Side-chain variants of a minibinder against an Archaeoglobales DNA-binding protein

A tyrosine on one of the target's helices stood out in the binding site, lying against successive turns of a binder helix. The target was a CRISPR locus-related DNA-binding protein from Archaeoglobales, possibly a single domain of it, and its partner was a 92-residue minibinder. Structures and outcomes alike were computed, so a prediction rather than an assay decided each comparison.

Target sequence: MKVIVATVGGSEGPVITAARKLGLDKAILITGKPAGEVFDEPIRNDVNPVEISEKIKDKLEDLGAKVEILPVNPFSFEECCIKTIEAIEKEEGNEINVIVSGGTKIQALAASYAAYVCGCRMFYVQETKGDSDLVEIPLTFSEIDELSKARKDVLKVLDDGDDAGKIAEKLKISKKTASQYLKELREYGLVEVMNGKVRRYRLTFTGKICRARWG

Starting binder sequence: GKVFDMDLQAMLDNYSALERPQMIFEFLIDMAANLTPEEFEKGVIKIALKEIKHANKLKDPKKKKALILDIRFLILAYNVLKLAGEDENANW

Modelled complex:
Amino acid sequence: MKVIVATVGGSEGPVITAARKLGLDKAILITGKPAGEVFDEPIRNDVNPVEISEKIKDKLEDLGAKVEILPVNPFSFEECCIKTIEAIEKEEGNEINVIVSGGTKIQALAASYAAYVCGCRMFYVQETKGDSDLVEIPLTFSEIDELSKARKDVLKVLDDGDDAGKIAEKLKISKKTASQYLKELREYGLVEVMNGKVRRYRLTFTGKICRARWG
Amino acid sequence: GKVFDMDLQAMLDNYSALERPQMIFEFLIDMAANLTPEEFEKGVIKIALKEIKHANKLKDPKKKKALILDIRFLILAYNVLKLAGEDENANW
């Protein structure tokens, strides 16, 4: 059974995008509701998060999903964390995907911590003009430690703006081999493609940390 | 200029497993508010590398594991805050 656990704030979009791209049988909507309070000043022309979660629930139930709304105090890291962990633990044995795009920064970080300690995959939905990106956020170094020496060597020699040909030259390997290593490192979130007509690379933040760890 | 630094080892000695992630989050928020995006990234990398070096020197495996987990959360929290800062519609 596929379960989405998502923080909800002022927008339906991130949860709907995640549901469409990941699929689901059940959603748990971690919804900000201060004890007895209604938000005094909207940041945008949005309704309150409870109303947003009810709209999400209606849409997802029309698609056959089960939906639970789990209220939290969006200004309490401890409450958000404990309740999100408890919600994840109740779904043990299922495929759990955690979406941390919505709500307050406290809700997002608490859900991120909950996903991290429970070992769940974590995603951020980044909305841009005319499109929405589902970005997976890596949780562990273990998959990275399984990289071969050859792939780790790419990280060690990569300078910002290098293309596959330059990496091939630096490591004395074929361009095809360098391209494959760069593709795999990109899939691990350790390198990224720079803007431009020619595919050029740089280390991500995580890639910089990993290089320092192996150097 | 103001120098941002964090001592994760001292935090491990003095604060609980739930207190430390919130302290890390609040520190990152303070950095983001006072630094350019480039300065923020460089600052967090510097802290992470320093704390990785500290963790590599620790002989107590339980303390080493706990420090590594806090360093990993620092990295995770930075990534989440960066994405949230680029997408103002998702946070409030």
């Amino acid at each position: 059974m596929k379960v989405i656990v998502a923080t909800v704030g002022g927008s339906e979009g991130p949860v709907i995008t995640a549901a469409r791209k990941l699929g689901l049988d059940k959603a748990i909507l971690i919804t900000g509701k201060p004890a007895g309070e209604v938000f005094d000043e909207p940041i945008r022309n949005d309704v309150n998060p409870v109303e947003i979660s009810e709209k999400i629930k209606d849409k997802l139930e029309d698609l056959g999903a089960k939906v639970e709304i789990l209220p939290v105090n969006p200004f309490s890291f401890e409450e958000c964390c404990i309740k999100t962990i408890e919600a994840i633990e109740k779904e043990e044995g299922n495929e759990i995907n955690v979406i941390v795009s919505g709500g307050t920064k406290i809700q997002a970080l608490a859900a991120s911590y909950a996903a991290y300690v429970c070992g769940c995959r974590m995603f951020y939905v980044q909305e841009t003009k005319g499109d929405s990106d589902l970005v997976e956020i890596p949780l562990t170094f273990s998959e990275i430690d399984e990289l071969s020496k050859a792939r780790k060597d790419v990280l060690k020699v990569l300078d910002d703006g290098d293309d596959a040909g330059k990496i091939a030259e630096k490591l004395k390997i074929s361009k095809k081999t360098a391209s494959q290593y760069l593709k795999e490192l990109r899939e691990y979130g350790l390198v990224e493609v720079m803007n431009g007509k020619v595919r050029r690379y740089r280390l991500t933040f995580t890639g910089k940390i990993c290089r320092a760890r192996w150097g | 200029g103001k120098v941002f630094d964090m001592d994760l080892q001292a935090m491990l000695d003095n604060y609980s497993a739930l207190e430390r992630p919130q302290m890390i989050f609040e520190f990152l928020i303070d950095m983001a508010a006072n630094l350019t995006p480039e300065e923020f990234e460089k600052g967090v990398i510097k802290i992470a590398l320093k704390e990785i070096k500290h963790a590599n020197k620790l002989k107590d495996p339980k303390k080493k594991k706990a420090l590594i987990l806090d360093i990993r959360f620092l990295i995770l929290a930075y990534n989440v805050l960066k994405l949230a800062g680029e997408d103002e519609n998702a946070n409030w």

Binder helix 4 ran past this tyrosine, Y116, and reached target Y124 and F141. Helix 2 faced target F77, L109 and Y113, while helix 3 faced target F205 and I209. Each variant was made from the best design so far, and every swap was in the binder.

Variant 1. The swap was W to Y at position 92, the terminal loop residue, which had touched target G9, I43 and P49. Predicted affinity stayed about level with the starting design, and W92 was retained. The tyrosine met target G9, V47 and T104, suggesting that either aromatic ring could find a place on this surface.

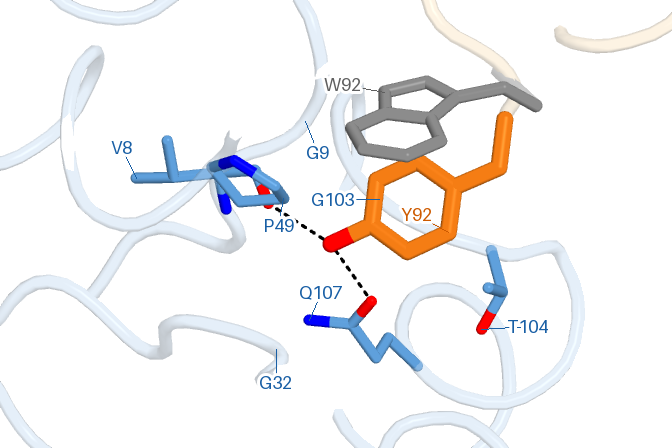
W to Y at position 92, with the old side chain gray, the new one orange and target residues, including G9, P49 and T104, blue. These views use one predicted model apiece and draw its polar contacts as dashes; only those that persist from model to model count as bonds in the text.

Variant 2. This variant combined L to W at position 18 and F to W at 25 in helix 2 with R to K at 72 and L to V at 83 in helix 4. On the target, L18 had touched C81 and I82; F25, K105, I106 and L109; R72, Y116 and F141; and L83, Y124, Q126 and I137. Introducing these swaps decreased predicted affinity, and none was kept. W25 lost target I106, V83 lost target I137, and binder A17 lost its backbone hydrogen bond to target Y113. Poorer packing may have been responsible, but no single swap could be blamed.

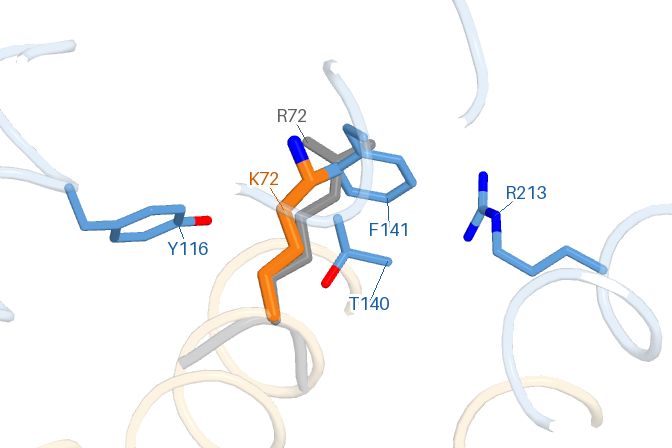
R to K at position 72, with target Y116, F141 and R213.

Variant 3. L to V at position 83 was made alone, shortening the side chain that lay against target Y124, Q126 and I137. The swap left the modelled interaction essentially as it was and was not carried forward. Valine kept those neighbors, added target V135 and formed a backbone hydrogen bond to Q126. By itself, it therefore seemed unlikely to account for variant 2.

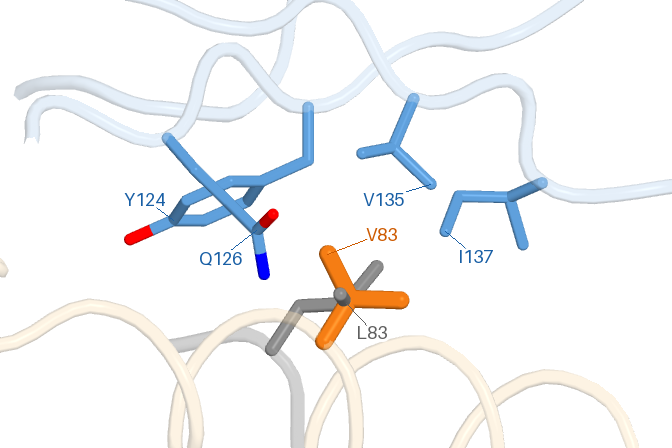
L to V at position 83, with target Y124, Q126, V135 and I137.

Variant 4. R to W at position 72 replaced the helix 4 arginine resting on target Y116 and F141. Under this swap, the predicted interface became neither clearly stronger nor weaker, so R72 stayed. Tryptophan touched target F141, I144 and T206, and its new packing may have offset the lost contact with Y116.

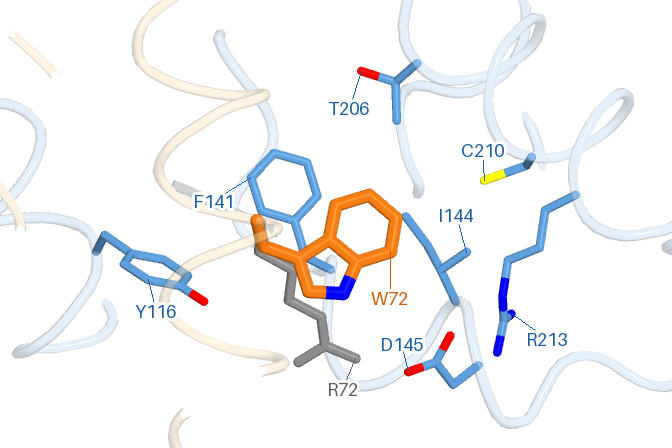
R to W at position 72, with target Y116, F141, I144 and T206.

Variant 5. A to E at position 17 altered a helix 2 residue whose backbone was hydrogen-bonded to target Y113. Computed binding resembled that of the best design so far, and A17 remained. Glutamate only grazed Y113, suggesting that the hydrogen bond had contributed little.

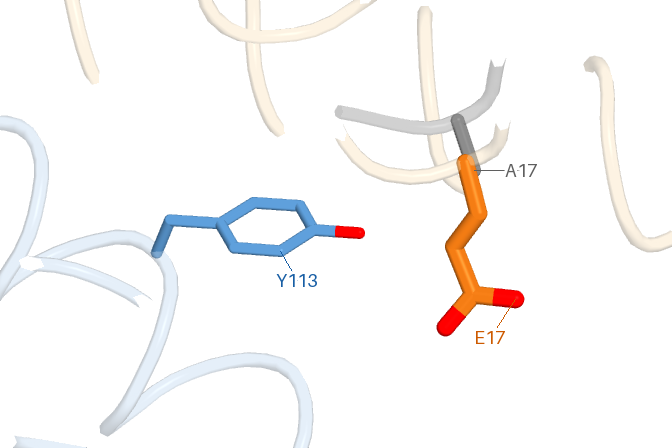
A to E at position 17, with target Y113.

Variant 6. N to E at position 56 put a negative charge on helix 3, where asparagine had made no consistent target contact. Interaction with the target was predicted to be favored, and this became the best design so far. E56 formed a salt bridge with target R213, a plausible source of the gain. Elsewhere, binder I68 reached target I144, and binder L83 gained a backbone hydrogen bond to target Q126.

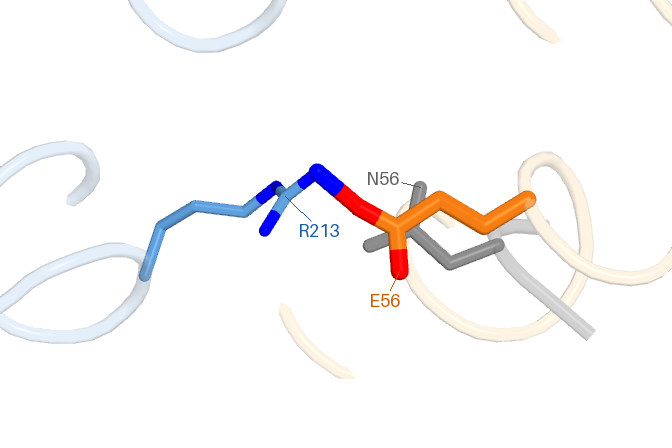
N to E at position 56, with target R213.

Variant 7. I to V at position 52 trimmed a helix 3 side chain that leaned on target R213. Predicted affinity sank below that of the best design so far, and I52 was kept. Valine lost that contact and merely brushed target F141, so isoleucine's extra carbon was probably needed to reach R213.

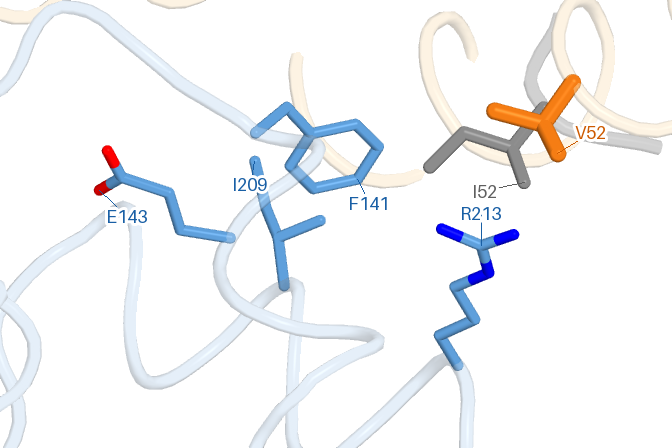
I to V at position 52, with target F141, I209 and R213.

Variant 8. L to W at position 76 enlarged a helix 4 residue seated among target S112, Y116, M122, I137 and L139. Introducing tryptophan greatly decreased predicted affinity, and the swap was dropped. W76 exchanged target S112 for P138, while binder L69 and F73 lost their contacts with target Y116. The double ring was probably too bulky for the pocket and disturbed the neighboring turns.

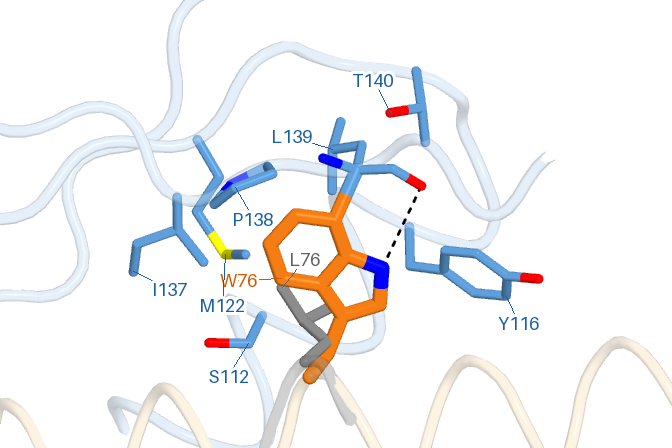
L to W at position 76, with target Y116, M122, I137, P138 and L139.

Variant 9. L to G at position 49 in helix 3 accompanied I to L at 68, R to S at 72 and A to V at 77 in helix 4. L49 had covered target I209, A212 and R213, and I68 had met target I144. R72 had rested on target Y116 and F141, while A77 had skimmed target L109. The combination sharply weakened the modelled interaction and was discarded. V77 settled against L109, but G49 had no lasting target contact, and L68 and S72 made only marginal ones. Lost packing, and perhaps glycine's poor fit to a helix, could explain the result, although the swaps were not separated.

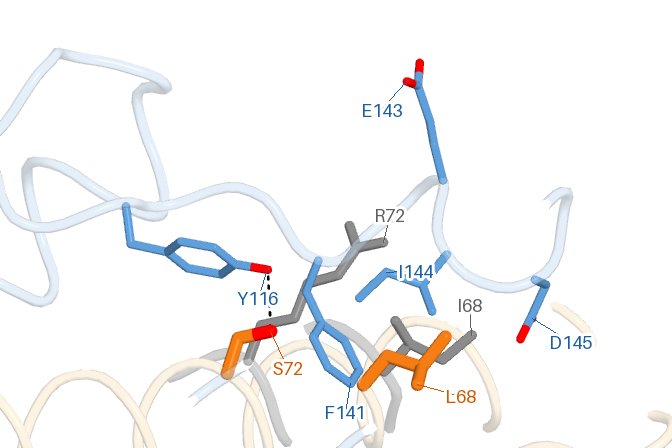
R to S at position 72 and I to L at 68, with target Y116, F141 and I144.

Variant 10. Helix 4 received F to E at position 73, L to F at 76, L to V at 81 and L to Y at 83. F73 had touched target Y113 and Y116, L76 had filled the pocket by target M122, and L83 had met target Y124, Q126, V135 and I137. L81 had no regular partner. Under these swaps, the predicted interface became much weaker, and none was retained. The binder shifted, with E73 hydrogen-bonding to target S112 and the Y113 backbone, and F76 reaching target V100, A108 and L109. Neither V81 nor Y83 held a stable contact. A charge in a largely nonpolar patch and extra bulk in the pocket were both possible causes.

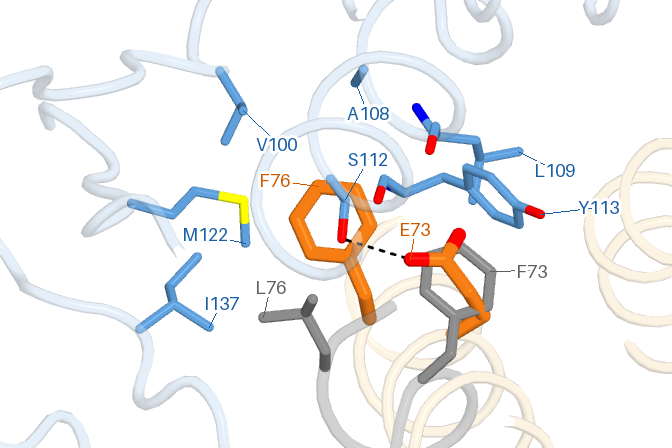
L to F at position 76 and F to E at 73, with target L109, S112, Y113 and M122.

Variant 11. L to F at position 69 changed a helix 4 residue that had engaged target Y116 through a backbone hydrogen bond. Computed binding surpassed that of the best design so far, and F69 was carried forward with E56. Phenylalanine preserved the bond and added packing against target Y113, Y116 and V117, an aromatic and nonpolar surface that probably suited its flat ring.

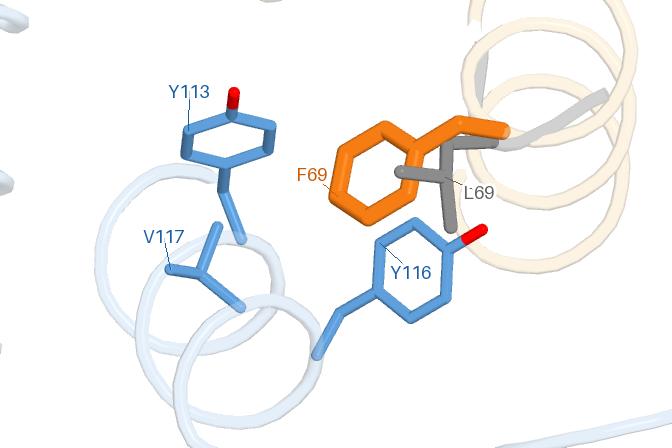
L to F at position 69, with target Y113, Y116 and V117.

Variant 12. R to V at position 72 removed an arginine that lay on target Y116 and F141 and, in this design, hydrogen-bonded to the F141 backbone. Interaction with the target was predicted to be strongly disfavored, so R72 stayed. Valine still touched both rings but lacked the hydrogen bond. Because tryptophan had been tolerated in the starting design, valine's short, branched shape may have mattered more than the lost charge.

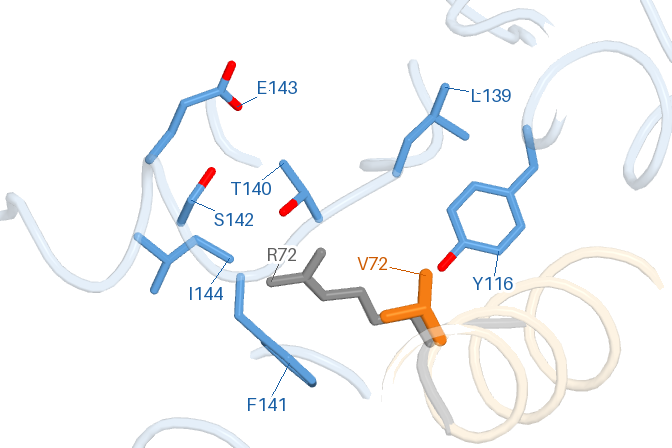
R to V at position 72, with target Y116 and F141.

Variant 13. F to A at position 25 removed a helix 2 ring that contacted target K105, I106 and L109. Predicted affinity rose above that of the best design so far, and A25 was adopted. Alanine touched target F77 and L109, while binder I29, a turn away, now reached target I106 and L109. The smaller residue probably let the helix seat more closely.

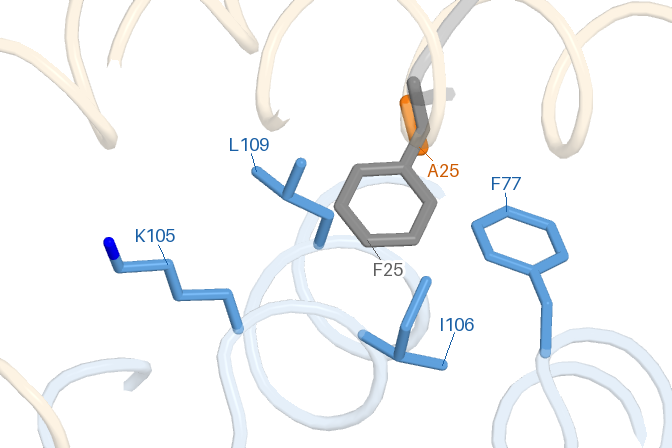
F to A at position 25, with target F77, K105, I106 and L109.

Variant 14. A to L at position 25 put a medium-sized side chain where alanine had met target F77 and L109. Introducing leucine decreased predicted affinity, and A25 remained. Leucine added target I106, but binder I29 lost its hold on I106 and L109. Like phenylalanine, it appeared to keep I29 away from the target.

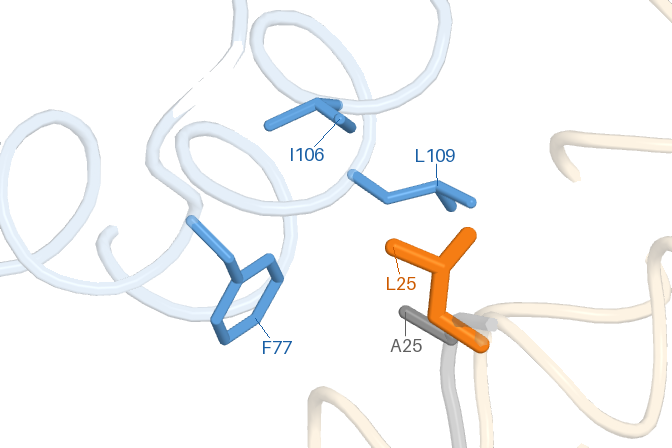
A to L at position 25, with target F77, I106 and L109.

Variant 15. P to A at position 21 and A to Q at 32 in helix 2 were combined with L to I at 76 and N to W at 79 in helix 4. P21 had touched target F77 and Y113, and A32 had no consistent partner. L76 had met target Y116, M122 and L139, while N79 had only grazed target I137 and F205. Together the swaps strengthened the modelled interaction, and all were kept. A21 retained proline's neighbors, Q32 hydrogen-bonded to target K105, and I76 added target F141. W79 lay across target I137, P138 and T204 and hydrogen-bonded to T206, while binder R72 gained a salt bridge with target D145. The added contacts probably helped, but no swap could be credited alone.

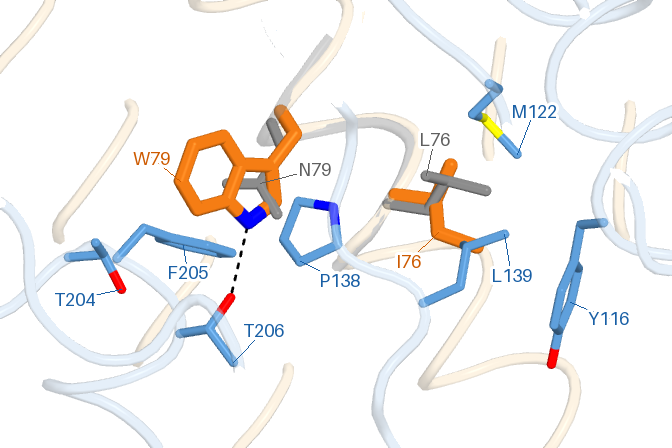
L to I at position 76 and N to W at 79, with target Y116, M122, P138 and T206.

Variant 15 was the best design overall, with a confidently modelled interface and predicted binding far better than at the start. It carried A21, A25, Q32, E56, F69, I76 and W79.

Final binder sequence: GKVFDMDLQAMLDNYSALERAQMIAEFLIDMQANLTPEEFEKGVIKIALKEIKHAEKLKDPKKKKALIFDIRFLIIAYWVLKLAGEDENANW

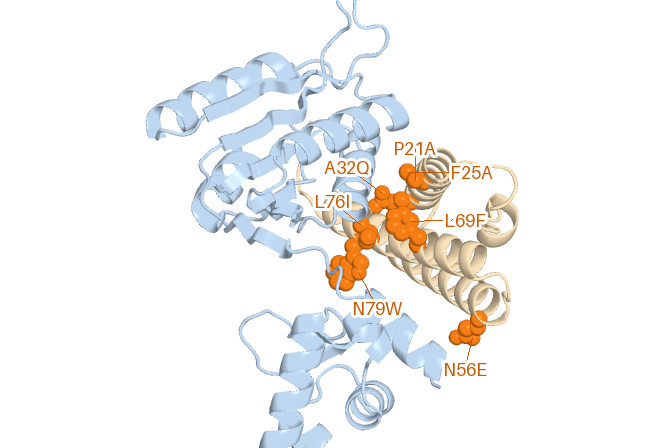
The final complex, with the target pale blue, the binder pale orange and side chains that differ from the start as orange spheres.

The predictions favored a nonpolar face on binder helix 4: aromatic rings at 69 and 73 against target Y113 and Y116, a leucine-sized residue at 76, and a far-reaching side chain at 72 beside target F141. On helix 2, they favored alanine at 25, with I29 meeting target I106 and L109. On helix 3, they favored substantial aliphatic residues at 49 and 52 near target R213, and glutamate at 56, although its salt bridge was not evident in the final complex. A21, Q32, I76 and W79 were supported only as a group, while positions 17, 83 and 92 tolerated the single swaps tried. The predictions argued against tryptophan at 76, valine at 52 or 72, and bulky residues at 25, and less certainly against glycine at 49 or an acidic residue at 73.